# Editing a minibinder against a bacterial thioredoxin-dependent peroxiredoxin

Target, a bacterial thioredoxin-dependent peroxiredoxin: MKALEEKLDLSFPVKAVVDGEKWEGPFAELIKRPTVVSVYMRNNTSSCDKQTVQMQTVAEELDKKGIGLIGLSKDTVGSHLKYAAKHGLSFPLVSDPDHLFAQATDSLVEKKMYGKTFLGPTRSAYLLRDDLSLAAAVEKVTSAAHGDELLSLVKEI

Starting binder: KRSRLKQIARLLDEVDYQLDEMDQFMDFLEQQEEGGEEKEEMKRIARERLQELEELERELEEMMEEEMEEEARQ

Structure prediction before any mutation:
């Protein structure tokens, strides 16, 4: 993970769902205010659904504090459209199948299975300032407690 | 009883962590251009493990719900 207060290079292009519609552009354009980026593995799993629903329970409070909220996973934008509608999610959902956010934050973790070694993200959350500096992080999310994790995270600013 | 809920929660977190890793392993395998029969055999083994972990996750979630309901009755 990048050091706290370090500016991140978030200029990579992404597709997302923003306000219920498809969106495409540099990731950094989504960061217009201090923003929490919550990283989950994929739509429609028990643990990740708990995570995203927990994000929704605190979305209004974060908005009142001037803090943006973004969900990010490997899923396609088409999947994100259906997923947001299914769970009533109001925050943007970013499609990141190549884990570019984890690369930009230096948060890929080495994993080993059946004699193979590979890199992948973990369920985590990052508080970014509007200048793209990293203010704080939750390095390992507990899905059922994620709302409280985010409320605690944003106290760092 | 708090120890018991804490124990179940810890096991559930571990199972969910393993589910995440297995899902990423499947993605890794799909991204490999080669592999043939070995790749398909690994995918089959991984799918079987995923199913086992999902069943274990379900069982742990049921145990946690039962423990929470028992606590609420007191």
């Amino acid at each position: 993970m990048k050091a706290l207060e370090e500016k991140l290079d978030l200029s990579f292009p992404v597709k997302a769902v923003v306000d219920g519609e498809k969106w495409e552009g540099p990731f950094a354009e989504l960061i217009k205010r201090p923003t929490v980026v919550s990283v989950y593995m994929r739509n429609n799993t028990s643990s990740c659904d708990k995570q995203t629903v927990q994000m929704q329970t605190v979305a209004e409070e974060l908005d009142k504090k001037g803090i943006g909220l973004i969900g990010l996973s490997k899923d396609t934008v088409g999947s994100h459209l259906k997923y947001a509608a299914k769970h009533g999610l109001s925050f943007p959902l970013v499609s990141d199948p190549d884990h570019l956010f984890a690369q930009a934050t230096d948060s890929l973790v080495e994993k080993k299975m059946y004699g193979k070694t590979f890199l992948g993200p973990t369920r985590s959350a990052y508080l970014l300032r509007d200048d793209l500096s990293l203010a704080a992080a939750v390095e390992k999310v507990t899905s059922a407690a994620h709302g409280d994790e985010l409320l605690s995270l944003v106290k760092e600013i | 009883k708090r120890s018991r809920l804490k124990q179940i929660a810890r096991l559930l977190d571990e199972v969910d962590y393993q589910l995440d890793e297995m899902d990423q392993f499947m993605d890794f395998l799909e991204q490999q251009e080669e592999g043939g029969e070995e790749k398909e055999e690994m995918k089959r083994i991984a799918r079987e493990r995923l199913q086992e972990l999902e069943e274990l996750e379900r069982e742990l979630e049921e145990m946690m719900e039962e423990e929470m309901e028992e606590e609420a009755r007191q």

All structures and outcomes here were computed, and none was tested at the bench.

## Round 1: F28->W

Binder F28, on helix 1, lay against target K116 and F118. The variant's predicted affinity seemed level with that of the running best, the starting design. Tryptophan kept both partners, suggesting room for a larger ring but little reward. It was not kept.

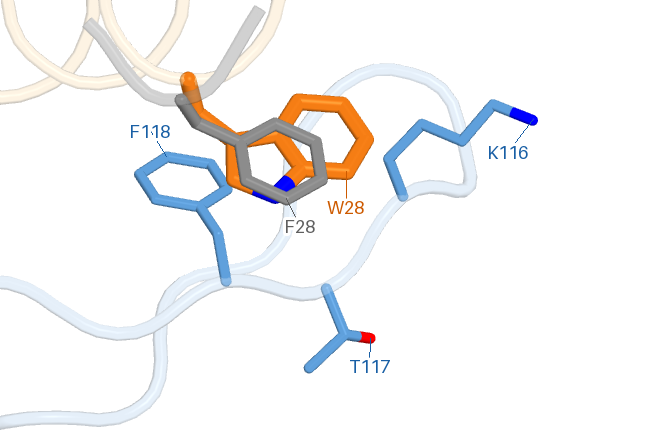
F28->W beside target K116 and F118, with the old side chain gray, the new one orange and target residues blue. Dashes in these pictures mark polar contacts in a single prediction; a bond that most other predictions lack is treated as absent in the text.

## Round 2: F28->W/E59->R

The same ring swap came with a charge reversal at binder E59, a helix 2 residue without a stable target contact. Predicted engagement remained steady. W28 sat as before and R59 found no partner, probably why its charge mattered little. Neither was retained.

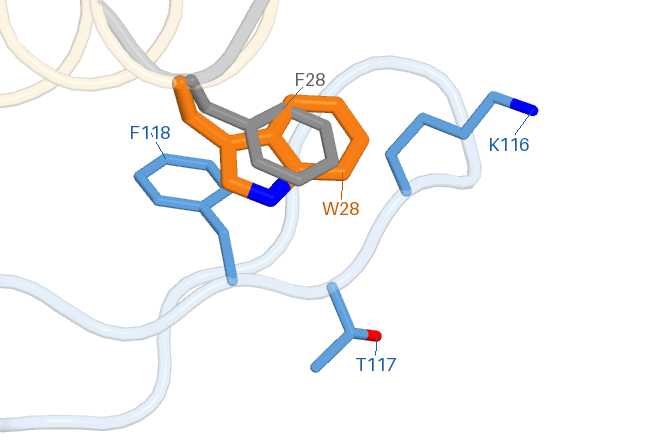
F28->W with target K116, T117 and F118.

## Round 3: D20->Q/E21->F

On helix 1, D20 touched target M41 and formed a salt bridge with R123, while E21 touched target K111. Predicted binding worsened sharply, and the pair was dropped. The binder could not be placed reliably, so losing the salt bridge was only one possible cause.

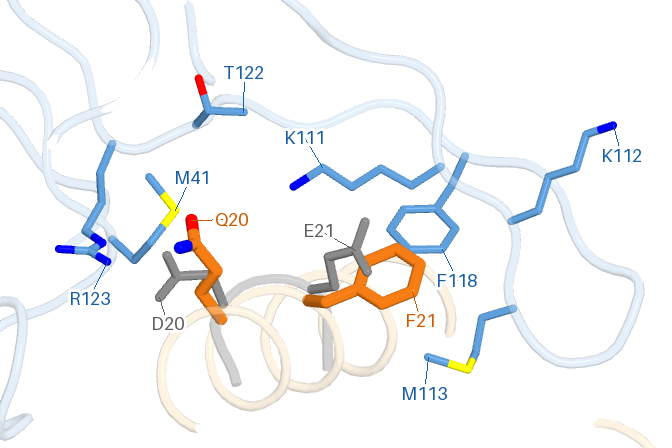
D20->Q/E21->F near target M41, K111 and R123.

## Round 4: M22->A

Consider helix 1's M22, which rested on target M113 and Y114. Alanine neither raised nor lowered predicted affinity. It reached only M113, so this position's contact with Y114 appeared dispensable. M22 stayed.

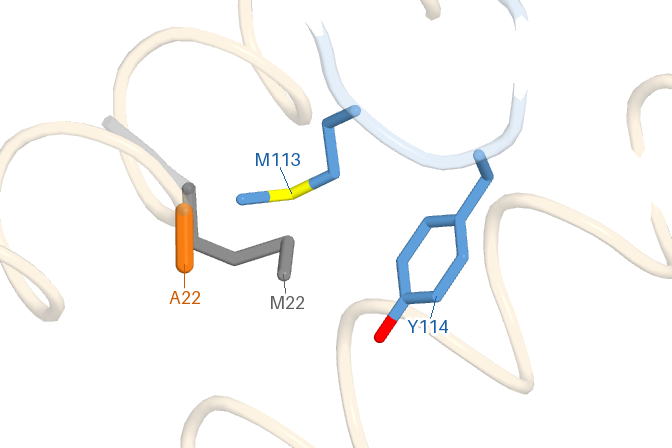
M22->A beside target M113 and Y114.

## Round 5: Q24->I/E61->Q

Q24 hydrogen-bonded to target K111 and the P121 backbone; E61, on helix 2, bonded to target S46 and paired with K50. With both edits, the modelled complex seemed just as tightly bound. I24 nestled against target M41, K111, F118 and P121, while Q61 kept only the S46 bond. Nonpolar packing may have offset the polar losses. Neither edit advanced.

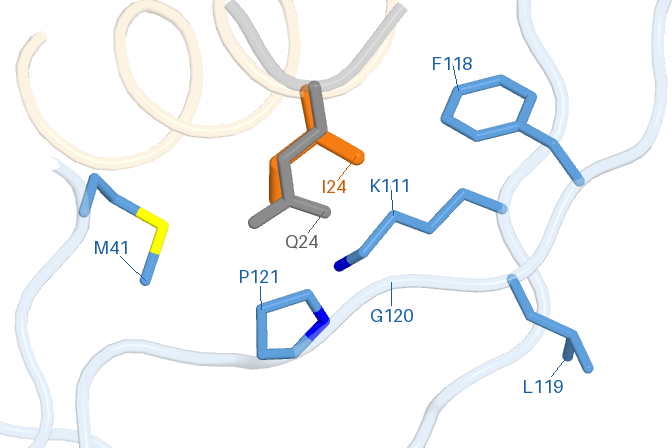
Q24->I among target M41, K111, F118 and P121.

## Round 6: I45->M

I45, on helix 2, leaned on target Y114. Computed affinity appeared to match the running best. Methionine met the same ring, apparently an equivalent hydrophobic contact, and was not adopted.

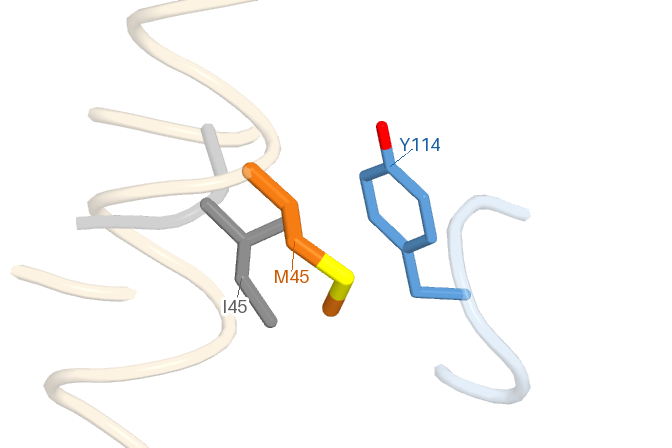
I45->M beside target Y114.

## Round 7: F25->A

F25, on helix 1, sat among target M113, Y114, K116 and F118. Predicted engagement faded drastically. Alanine touched only M113, probably leaving a gap where the ring had joined aromatic and aliphatic surfaces. F25 stayed.

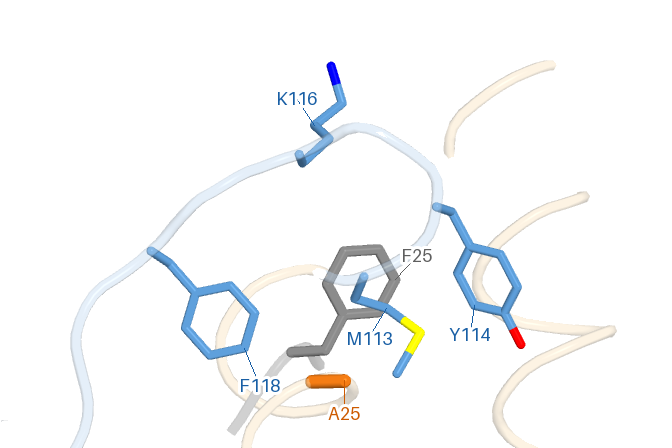
F25->A with target M113, Y114, K116 and F118.

## Round 8: D16->E/F28->W

Helix 1's D16 touched only target S47, and F28 lay on target K116 and F118. Predicted binding improved, making this the running best. E16 added a salt bridge to target K50 and a hydrogen bond to S143, while W28 kept the same partners. Since F28->W alone had been neutral, glutamate's longer reach was the likely cause.

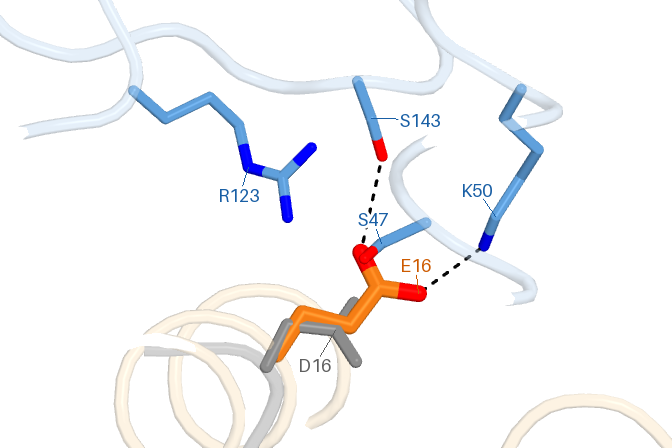
D16->E among target S47, K50, R123 and S143.

## Round 9: I45->V

Here the binder residue against target Y114 was shortened. Predicted affinity neither rose nor fell. Valine still reached the ring, suggesting a contact tolerant of different hydrophobic shapes. I45 remained.

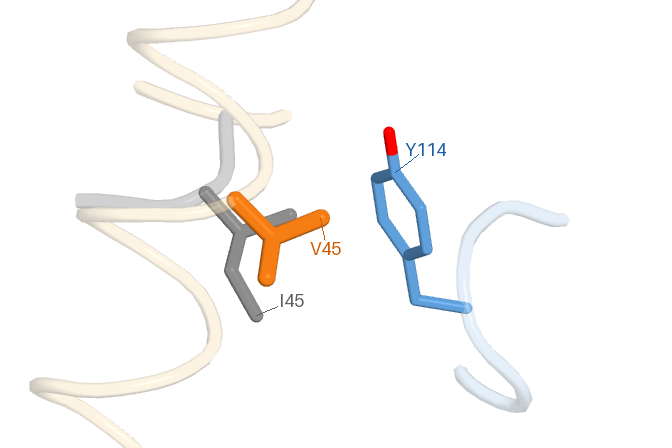
I45->V beside target Y114.

## Round 10: E57->W

E57, on helix 2, only grazed target S46 and S47. With tryptophan, the modelled complex seemed more tightly bound, and the edit was carried forward. W57 covered both serines and target K50, plausibly burying more surface. Binder D13 also gained a hydrogen bond to target T142, although E16 lost its K50 salt bridge and two hydrogen bonds elsewhere disappeared.

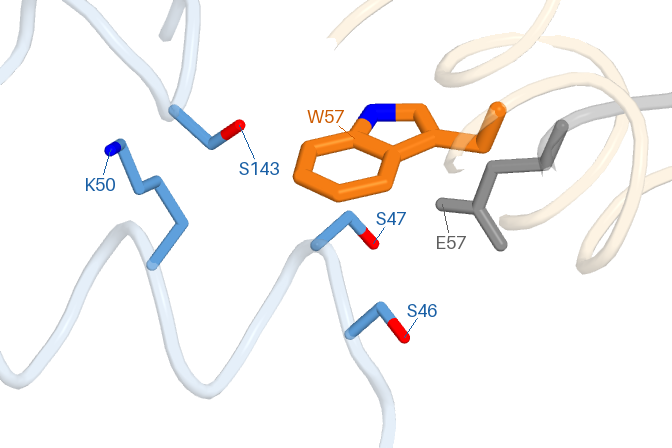
E57->W beside target S46, S47 and K50.

## Round 11: E21->L/D27->Y

In the running best, these helix 1 acids formed salt bridges, E21 with target K111 and D27 with target K74. Predicted affinity came out far lower. L21 lay against target K111 and M113, and Y27 reached target P97. Both bridges were gone, but the pair could not show which edit was costly. It was discarded.

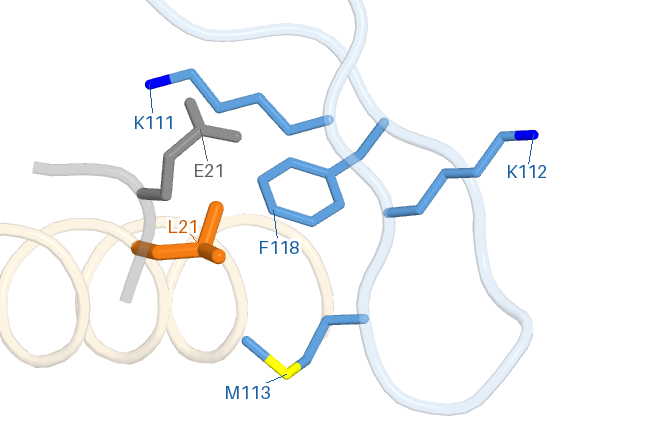
E21->L with target K111, M113 and F118.

## Round 12: E21->L/E54->D

E21 paired with target K111, and helix 2's E54 hydrogen-bonded to target S46. Predicted engagement stayed steady. D54 preserved its bond, and L21 contacted target K111, M113 and F118, perhaps replacing charge attraction with packing. The running best was unchanged.

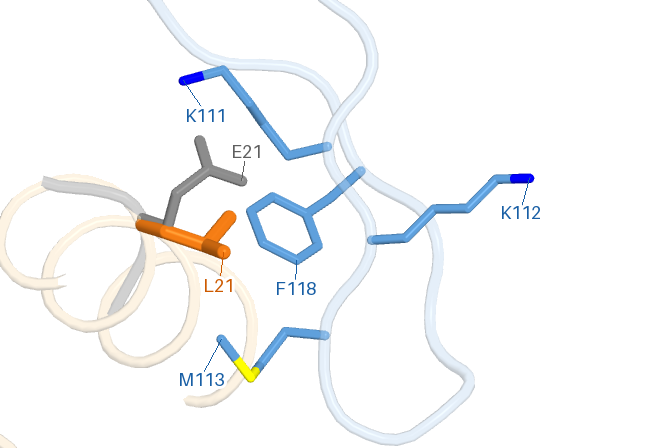
E21->L near target K111, K112, M113 and F118.

## Round 13: D27->Y

This time only D27, the partner of target K74, was replaced. Predicted binding deteriorated greatly, so D27 stayed. Tyrosine touched target K74, P97 and H99 and bonded to the P97 backbone, but the salt bridge vanished and binder D13 lost its packing on target T142. In this background, the new contacts apparently could not compensate.

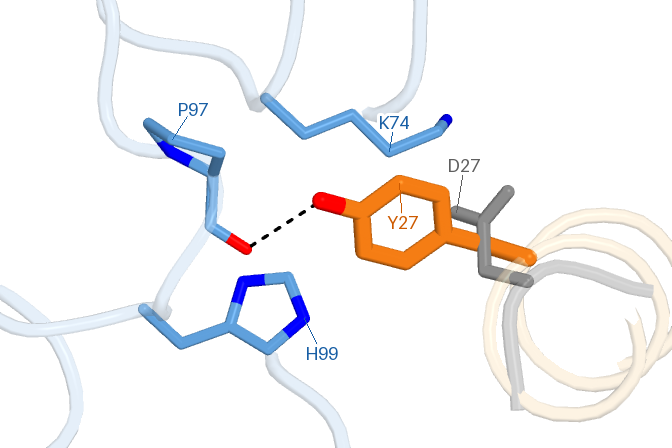
D27->Y with target K74, P97 and H99.

## Round 14: L12->Q/E21->L

L12, on helix 1, had no lasting target contact, while E21 paired with target K111. Predicted affinity rose, and both edits entered the running best. Q12 just brushed target A144, and L21 rested on target K111 and M113. Binder D13 gained a salt bridge to target K140, and Q24 recovered its K111 hydrogen bond. A subtle repositioning may have helped, but neither edit was tested alone.

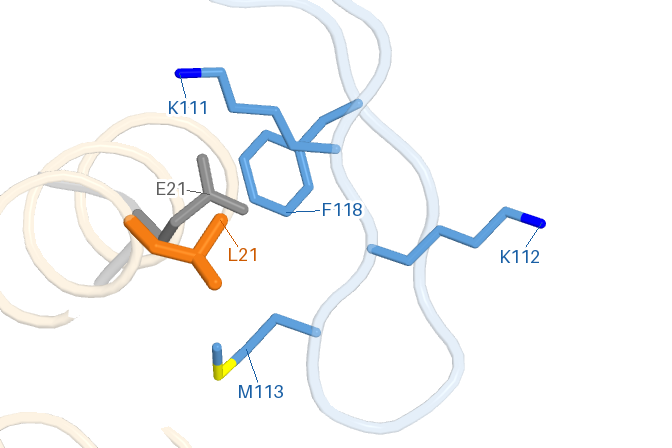
E21->L beside target K111 and M113.

## Round 15: D13->N/Q31->R

On helix 1, D13 paired with target K140 and bonded to T142, whereas Q31 had no regular partner. The modelled complex seemed equally tight. N13 kept the hydrogen bond without the salt bridge, and R31 bonded to the backbone of target P97, possibly an even trade. Neither was kept.

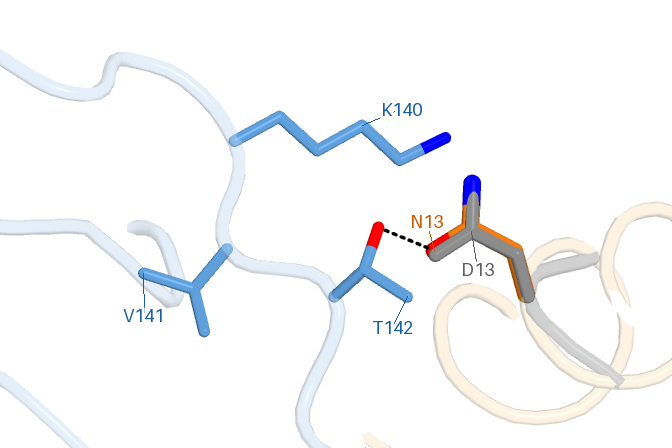
D13->N beside target K140, V141 and T142.

## Round 16: E16->D/I45->V

E16 now paired with target R123, touched S47 and bonded to both the side chain and backbone of S143; I45 scarcely reached target Y114. Predicted affinity was far below the running best, and both edits were dropped. V45 touched Y114, and D16 retained polar links to S47, R123 and S143 but lost the backbone bond and close packing. With I45->V previously neutral, the shorter acid was the likelier culprit.

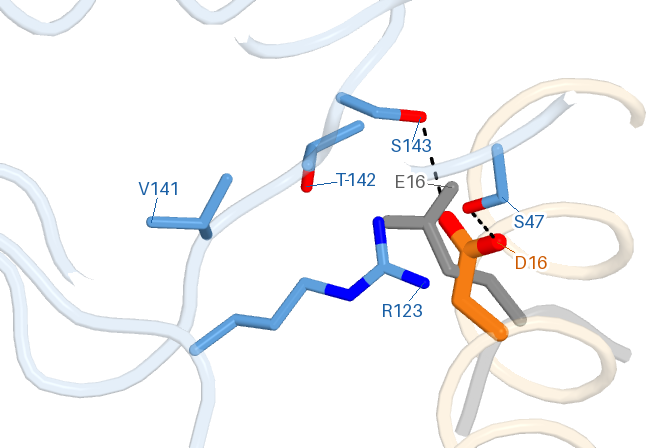
E16->D among target S47, R123 and S143.

## Round 17: D13->F/D20->L

D13 engaged target K140 and T142, while D20 engaged target M41 and R123. Predicted engagement fell steeply, and the pair was set aside. F13 found no stable partner, L20 lay on target M41 and R42, and binder E16 lost part of its hold on R123 and S143. Stripping acids from this basic surface probably hurt, though their separate shares were unresolved.

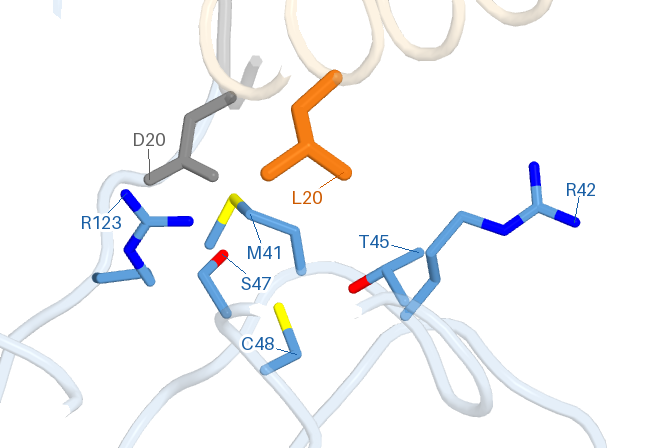
D20->L near target M41, R42 and R123.

## Round 18: D27->Y

In the current running best, D27 formed salt bridges with target R42 and K74. Predicted binding held, and D27 was left in place. Y27 touched target K74 and H99 and bonded to the P97 backbone, much as in round 13. The contacts did not explain the different outcome, which suggested a dependence on the surrounding sequence.

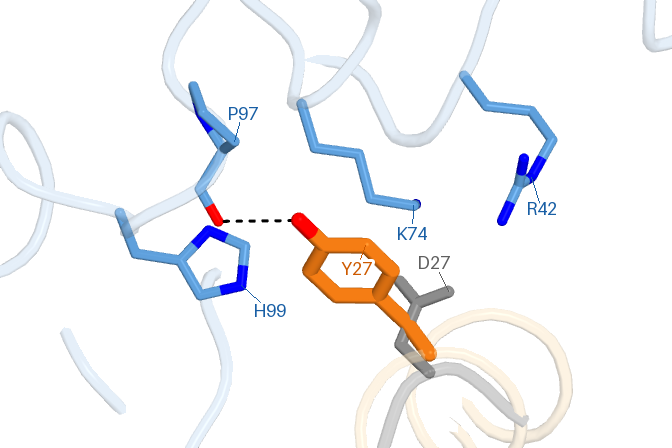
D27->Y among target R42, K74, P97 and H99.

## The overall best design

The round 14 design carried L12->Q/D16->E/E21->L/F28->W/E57->W and was predicted, with a confidently modelled interface, to bind far better than the start.

Final binder: KRSRLKQIARLQDEVEYQLDLMDQFMDWLEQQEEGGEEKEEMKRIARERLQELEELWRELEEMMEEEMEEEARQ

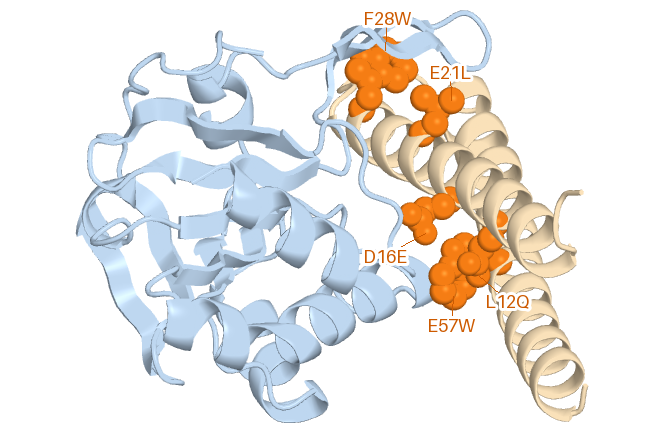
The final complex, with the target pale blue, the binder pale orange and side chains that differ from the start as orange spheres.

## What this target wants from a binder

The predictions favored a large hydrophobic side chain at binder position 25, where phenylalanine met target M113, Y114, K116 and F118, and tryptophan at 57 over target S46, S47 and K50. At 16 they favored glutamate, long enough to fit closely against target R123 and S143.

Helix 1's other acids faced basic target residues: D13 met K140, D20 met R123, and D23, never edited, joined D27 at R42 and K74. Both variants lacking D20 fared far worse, though each carried another edit. Leucine at 21 with glutamine at 12 was favored as a pair.

There was latitude for either aromatic tested at 28, for methionine or valine at 45, and for alanine at 22. The predictions argued against shrinking F25, shortening E16 or removing D13 and D20 together, and for caution with tyrosine at 27, which was costly in one background and neutral in another.